# Changing a nanobody against a VOC domain-containing protein

The target was a VOC domain-containing protein: MTGFADHRRIATITLVVADYDEAIAWYVGKLGFVLCDDIELGDGKRWVTVTPAVGQGPRLLLAEALDDVQKSRVGDQTGGRVVLFLETDDFARDHATMLENGVEFHETPRHEPYGTVAVFADLYGNLWDLIEPKR

The starting nanobody, numbered sequentially along its chain, was: QVQLVESGGGLVQAGGSLRLSCAASGYDIDYSSMGWFRQAPGKEREGVAAMTAELDLALYADSVKGRFTISRDKGKNTVYLQMDSLKPEDTATYYCAARPPTTTPKPRRHWGQGTQVTVSS

This is the structural model for those sequences.
Amino acid sequence: MTGFADHRRIATITLVVADYDEAIAWYVGKLGFVLCDDIELGDGKRWVTVTPAVGQGPRLLLAEALDDVQKSRVGDQTGGRVVLFLETDDFARDHATMLENGVEFHETPRHEPYGTVAVFADLYGNLWDLIEPKR
Amino acid sequence: QVQLVESGGGLVQAGGSLRLSCAASGYDIDYSSMGWFRQAPGKEREGVAAMTAELDLALYADSVKGRFTISRDKGKNTVYLQMDSLKPEDTATYYCAARPPTTTPKPRRHWGQGTQVTVSS
Repeated sequence: MTGFADHRRIATITLVVADYDEAIAWYVGKLGFVLCDDIELGDGKRWVTVTPAVGQGPRLLLAEALDDVQKSRVGDQTGGRVVLFLETDDFARDHATMLENGVEFHETPRHEPYGTVAVFADLYGNLWDLIEPKR
Repeated sequence: QVQLVESGGGLVQAGGSLRLSCAASGYDIDYSSMGWFRQAPGKEREGVAAMTAELDLALYADSVKGRFTISRDKGKNTVYLQMDSLKPEDTATYYCAARPPTTTPKPRRHWGQGTQVTVSS
């Protein structure tokens, strides 16, 4: 047993992006995410967060790349591995909607023992899994 | 409809303090980004302080860091701006603003009517 309390959670996950507004438009418009924060108090830096569902799970912090190291990670945050898994209660519904919205899927759906899954790419090429877990 | 009501403005001498309140109705502010803005005569409205949705991280404009503190009271659905070490250049109408979560990429903020803060030298 660790000495950590069970009150902890991963609240925010950073995704490095090329431009705040284009990333907002893609995640909100293509994936149906909710824009939670967009705060700027001078200096051009913004605090931008999006989530699939308010009050549930972590938020993505969309962080505009500032230097060459960060810019090199736009679209390549995990070196070609899936960066995040988007769980759904209805794969067929969400897969169809995402296709209609122009989301690029890199495979036809797979029916695995653990669930139905397909890899898709965001606007920069970061890979995600859309997954409906077997229940 | 979202309604925001500011209070706590007034006249104060330089070096003094004021606490602004923003009472919200029509939605739960815990899920909204909340902010304080100000506008002096002949100037554009500028952001002063903000509090992020849910996590309540506080962000400040450079001109007020260390002097102003934003906070949220969940039980009263109210946001505060504690303003210490006030300067004449802080003189402005102060507005509370809310941005509820949205599926619209460029949502409008909801604004209060404003409260006047005047700092005399």

Every structure and binding change here was computed by a predictive model, not measured.

## Glutamine in place of Ala53, leucine in place of Glu54

We began in the binder's CDR2. Ala53's backbone hydrogen-bonded to target Asp37, while Glu54 bonded to target Gly55's backbone and formed a salt bridge with target Arg59. Were the binder to take on both changes, the predicted result would be a large loss of binding.

No reliable pose emerged. Lost charge pairing or crowding at position 53 could explain that. The starting design remained our template, the best so far.

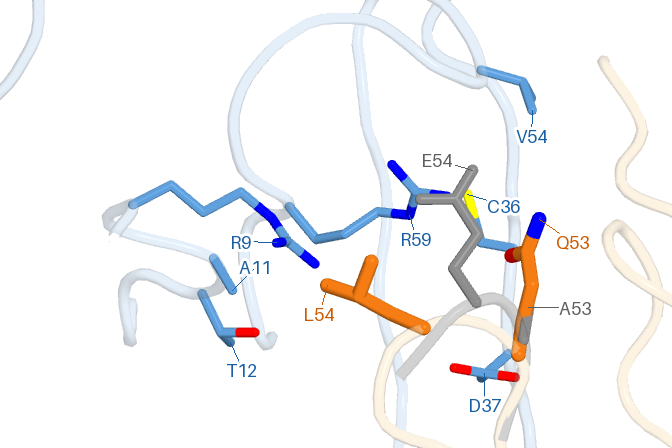
Gln53 and Leu54 in place of alanine and glutamate near target Asp37 and Arg59, with old side chains gray, new ones orange and target residues blue. Here and below, any dashes link polar atoms that lie close in one sampled model; some don't hold up in repeat predictions, and the text doesn't count them.

## Aspartate in place of Leu55, methionine in place of Pro107

Here we examined two loops at once. Leu55 in CDR2 rested on target Ala11, and Pro107 in CDR3 on target Leu35. Predicted binding was enhanced, and this mutant became the template.

Asp55 formed a salt bridge with target Arg59, while Met107 found no lasting partner. A polar residue may suit that charged neighborhood better than leucine, though the two changes were not separated.

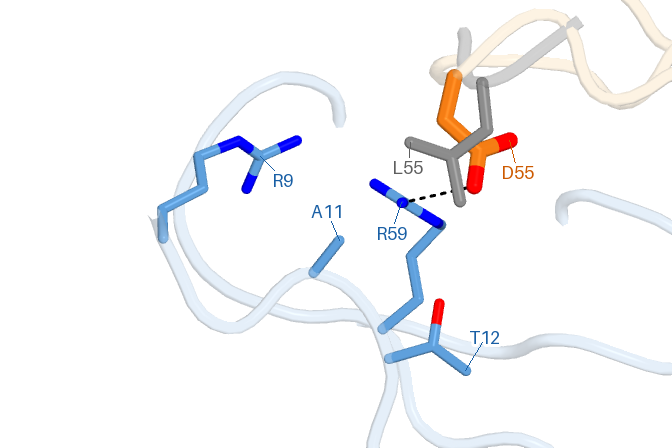
Aspartate in place of Leu55, near target Ala11 and Arg59.

## Arginine in place of Ala53, threonine in place of Glu54, methionine in place of Arg109

Ala53 lay against target Cys36 and bonded to Asp37, Glu54 paired with target Arg59, and CDR3's Arg109 grazed target Asp38. When we made these changes, modelled binding went down sharply.

The model could not place this mutant confidently. Again, enlarging residue 53 and removing the neighboring acid were plausible causes.

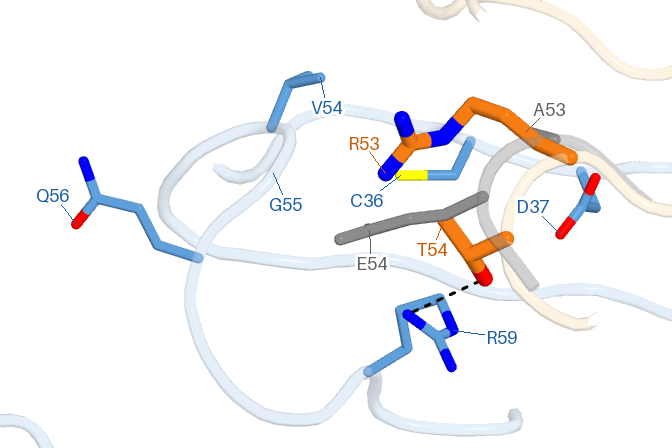
Arg53 and Thr54 in place of alanine and glutamate, near target Asp37 and Arg59.

## Serine in place of Tyr31, histidine in place of Arg99, serine in place of Thr103

Tyr31 in CDR1 covered target Val54 and Gly55. In CDR3, Arg99 skimmed the target's Leu35–Asp38 stretch and Thr103 leaned on its Val34. Were the binder to adopt all three, we would expect essentially no change in binding.

The replacements made only glancing contacts. The binder's Pro105 left the target's helix, while Met107 settled onto the strand, perhaps compensating. We kept the template.

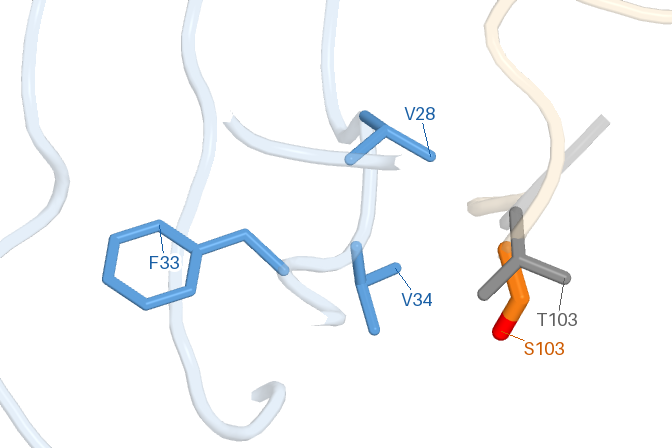
Serine in place of Thr103, near target Val28, Phe33 and Val34.

## Threonine in place of Tyr31, tryptophan in place of Thr102

Here we revisited Tyr31, over target Val54, together with CDR3's Thr102, which packed against target Leu35 and shared a backbone hydrogen bond with it. Computed binding was greatly diminished.

Thr31 lost touch with the target, and Trp102 kept the bond but not the packing. Since the previous mutant had managed without tyrosine, the bulky tryptophan was the likelier culprit.

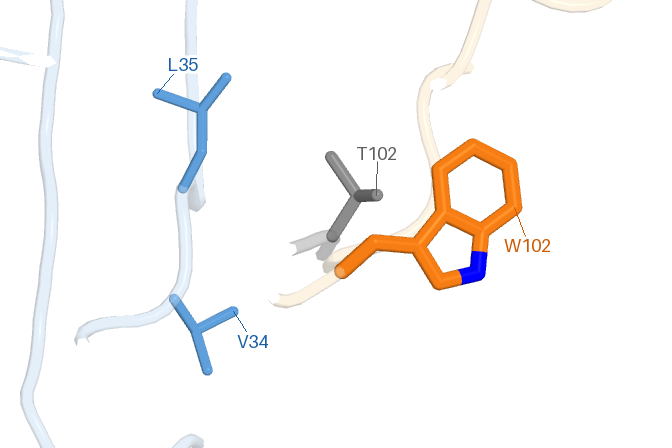
Tryptophan in place of Thr102, beside target Val34 and Leu35.

## Arginine in place of Ser33, lysine in place of Met51, leucine in place of Thr103

Ser33 in CDR1 hydrogen-bonded to target Asp37, Met51 in CDR2 had no regular contact, and Thr103 touched target Val34. When we made these changes, predicted binding fell steeply.

No dependable pose remained. Arginine might seem a natural partner for aspartate, but it may not have fitted a serine's space, and lysine may have disturbed the nanobody itself.

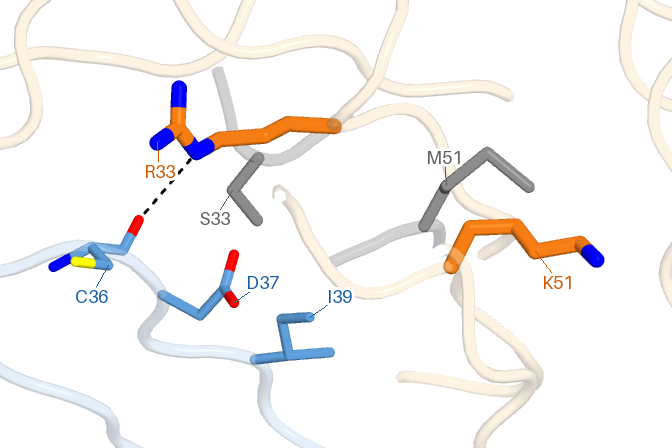
Arg33 and Lys51 in place of serine and methionine, with target Asp37 and Ile39.

## Isoleucine in place of Pro101

Pro101 in CDR3 touched only target Val54. Were the binder to take on isoleucine here, the predicted result would be an improvement in binding.

Ile101 reached target Val34 and Cys36 as well, probably filling that hydrophobic patch more fully. The binder's Ala53 also gained a backbone bond to target Arg59, while Ser33 lost its bond to target Asp37. This became the template.

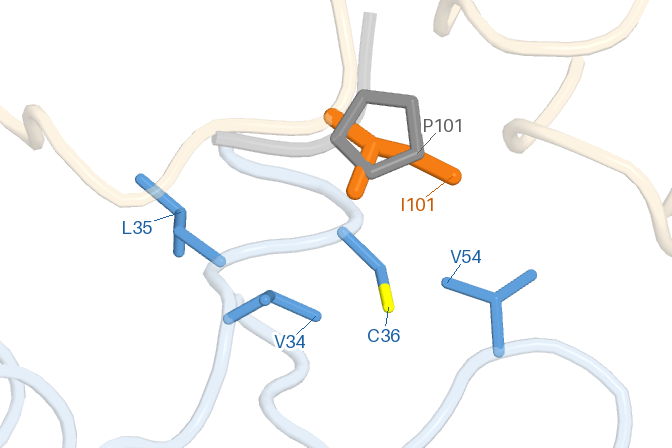
Isoleucine in place of Pro101, among target Val34, Cys36 and Val54.

## Phenylalanine in place of Ala50, alanine in place of Leu59, lysine in place of Pro105

Here we examined three nonpolar contacts. CDR2's Ala50 and Leu59 met target Ile39, with Leu59 also against target Trp47, and CDR3's Pro105 sat on the target's helical Ile24 and Val28. Expected binding was severely diminished.

There was no trustworthy pose to inspect. Crowding at 50, lost packing at 59 or charge at 105 could each have contributed.

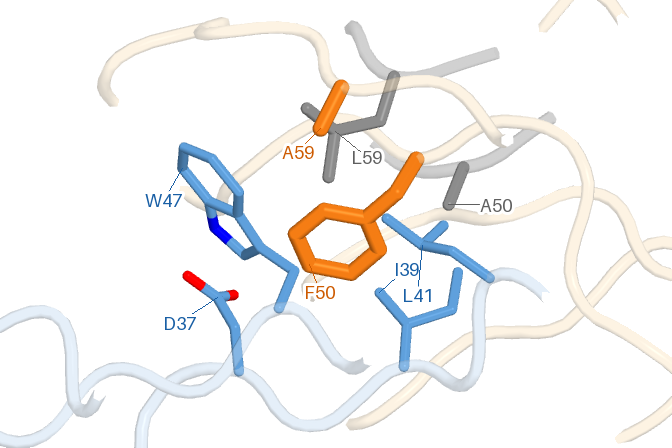
Phe50 and Ala59 in place of alanine and leucine, near target Ile39 and Trp47.

## Glutamate in place of Ser33, lysine in place of Ala53, serine in place of Arg99

Ser33 now rested on target Ile39, Ala53's backbone bonded to target Asp37 and Arg59, and Arg99 brushed target Asp38. When we made these changes, computed binding dropped heavily.

The pose was again uncertain. Every mutant enlarging residue 33 or 53 had fared this way, suggesting tight quarters, although neither had been changed alone.

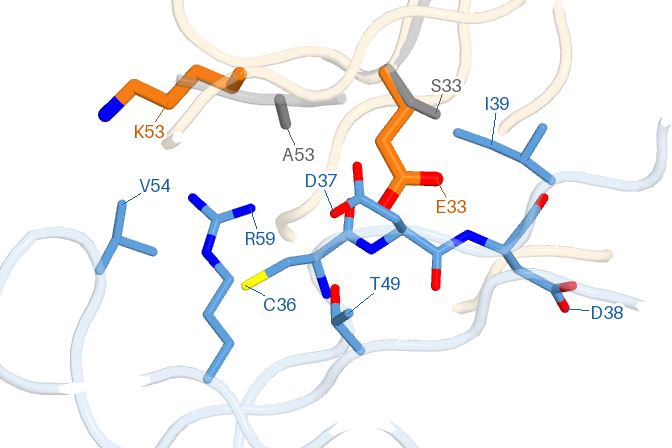
Lys53 and Glu33 in place of alanine and serine, overlaid on the template's pose near target Asp37, Ile39 and Arg59.

## Glutamine in place of Arg99, arginine in place of Thr103, threonine in place of Pro105

Within CDR3, Arg99 and Thr103 only skirted target Asp38 and Val34, respectively, while Pro105 lay on the target's helix. Were the binder to accept this trio, the modelled result would be stronger binding.

Gln99 and Arg103 bonded to the backbones of target Asp38 and Gly32, respectively. Thr105 packed against target Ala25 and Val28, and Met107 against the target's Leu35–Asp37. The whole loop seemed better seated, and we carried all three changes forward.

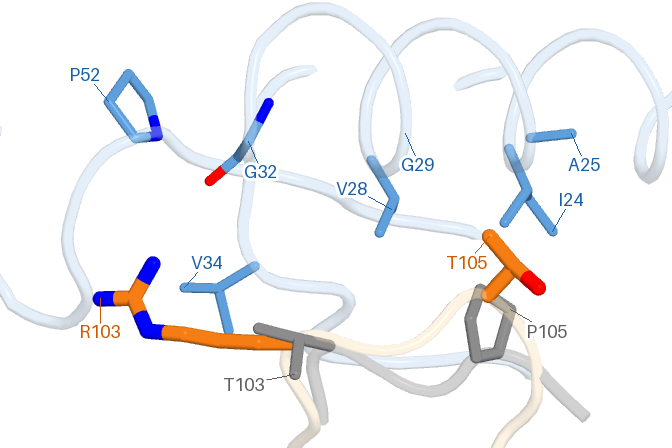
Thr105 and Arg103 in place of proline and threonine, near target Ala25, Val28, Gly32 and Val34.

## Tyrosine in place of Asp55, valine in place of Leu59

Here we returned to CDR2, where Asp55 paired with target Arg59 and the binder's Leu59 covered target Ile39 and Trp47. Predicted binding was much diminished.

Tyr55 lay against target Arg9 and Arg59 without a salt bridge, and Val59 traded both hydrophobic partners for target Leu41. Either change might have been responsible.

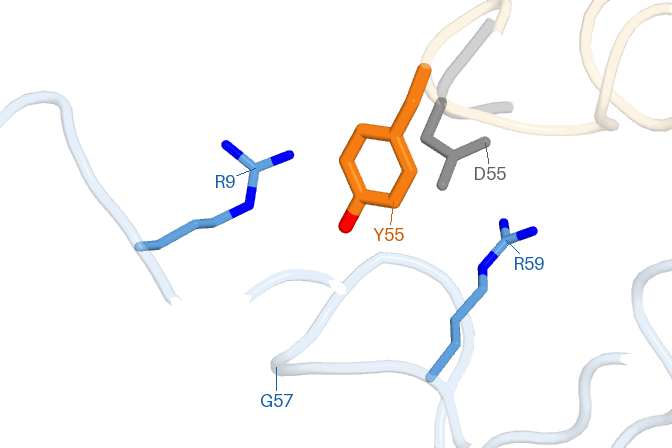
Tyrosine in place of Asp55, near target Arg9 and Arg59.

## Threonine in place of Asp55

This mutant altered only the aspartate paired with target Arg59. When we made the change, expected binding stayed about level, and the template stood.

Thr55 scarcely reached the arginine, so that salt bridge appeared dispensable. The preceding loss more likely came from tyrosine's bulk or the shortening of the binder's Leu59.

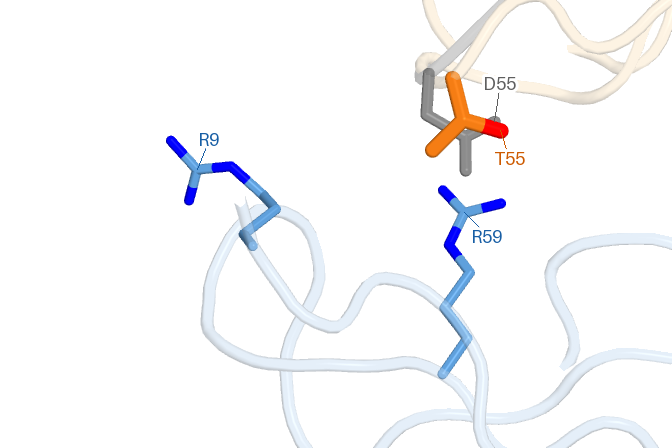
Threonine in place of Asp55, near target Arg9 and Arg59.

## Methionine in place of Gln99, histidine in place of Arg103

Gln99 and Arg103 each hydrogen-bonded to the target's backbone, at Asp38 and Gly32. Were the binder to take on these replacements, the prediction would be little change in binding.

Both bonds disappeared, though His103 still packed on target Val34. Apparently neither bond was essential, so they alone did not explain the earlier gain. We retained the template.

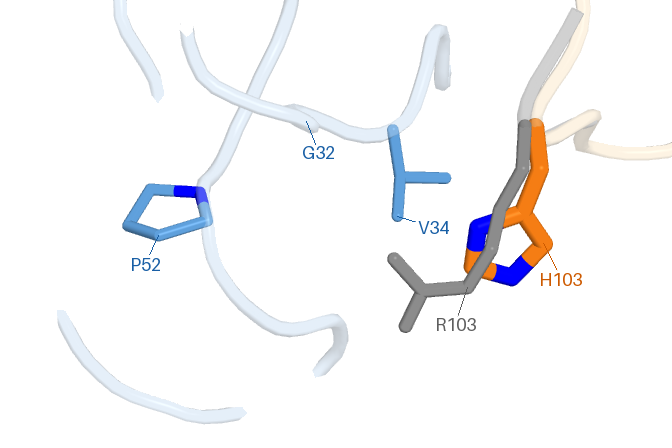
Histidine in place of Arg103, near target Gly32 and Val34.

## Isoleucine in place of Ala50

Here we examined, by itself, the CDR2 alanine against target Ile39. Modelled binding was diminished.

Ile50 still touched that residue, but the binder's Ser33 no longer did. Extra bulk probably pushed the surfaces apart, consistent with the phenylalanine mutant. Alanine stayed.

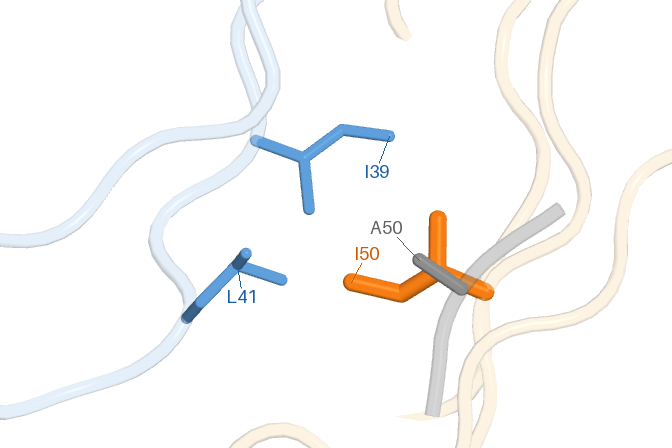
Isoleucine in place of Ala50, near target Ile39 and Leu41.

## Serine in place of Thr104

Thr104 in CDR3 lightly touched target Val28 and Leu35. When we made this change, predicted binding stayed put.

Serine made the same faint contacts, so the methyl group probably contributed little. The template was unchanged.

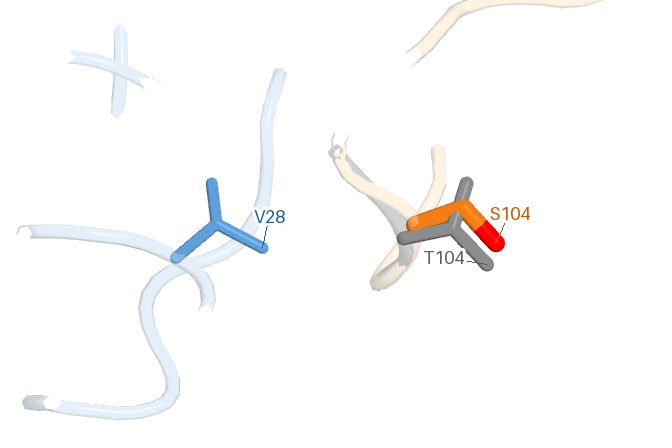
Serine in place of Thr104, near target Val28.

## What this target wants from a binder

The best design carried Asp55, Gln99, Ile101, Arg103, Thr105 and Met107, and was predicted to bind far better than the starting nanobody.

Its sequence was: QVQLVESGGGLVQAGGSLRLSCAASGYDIDYSSMGWFRQAPGKEREGVAAMTAEDDLALYADSVKGRFTISRDKGKNTVYLQMDSLKPEDTATYYCAAQPITRTTKMRRHWGQGTQVTVSS

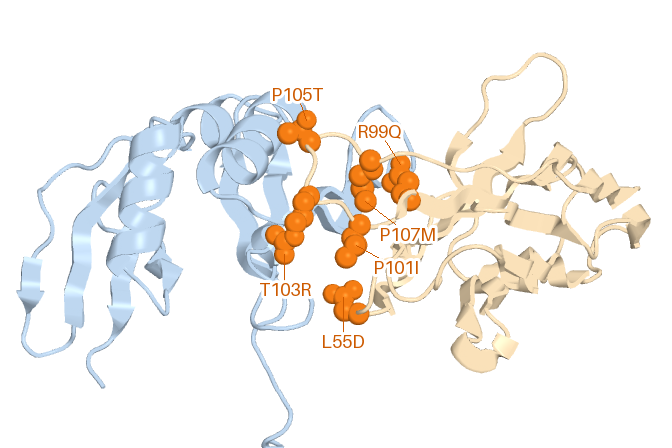
The final complex, with the target pale blue, the binder pale orange and the changed side chains as orange spheres.

The predictions favored a CDR3 lying along the target's Val34–Asp38 strand. They supported a branched hydrophobic residue at binder position 101, against target Val34, Cys36 and Val54, which was the only gain traced to a single change. They also favored keeping Thr102 on target Leu35, with Thr105 on the helix and Met107 on the strand.

In the other loops, they favored small residues at binder positions 33, 50 and 53, Leu59 against target Ile39 and Trp47, and Glu54 facing target Arg59. Position 55 accepted aspartate or threonine, while 99, 103 and 104 allowed some variety.

They disfavored bulk at 33, 50, 53 and 102, shortening Leu59, and removing Glu54's charge. Of these warnings, only the one at position 50 rested on an isolated change.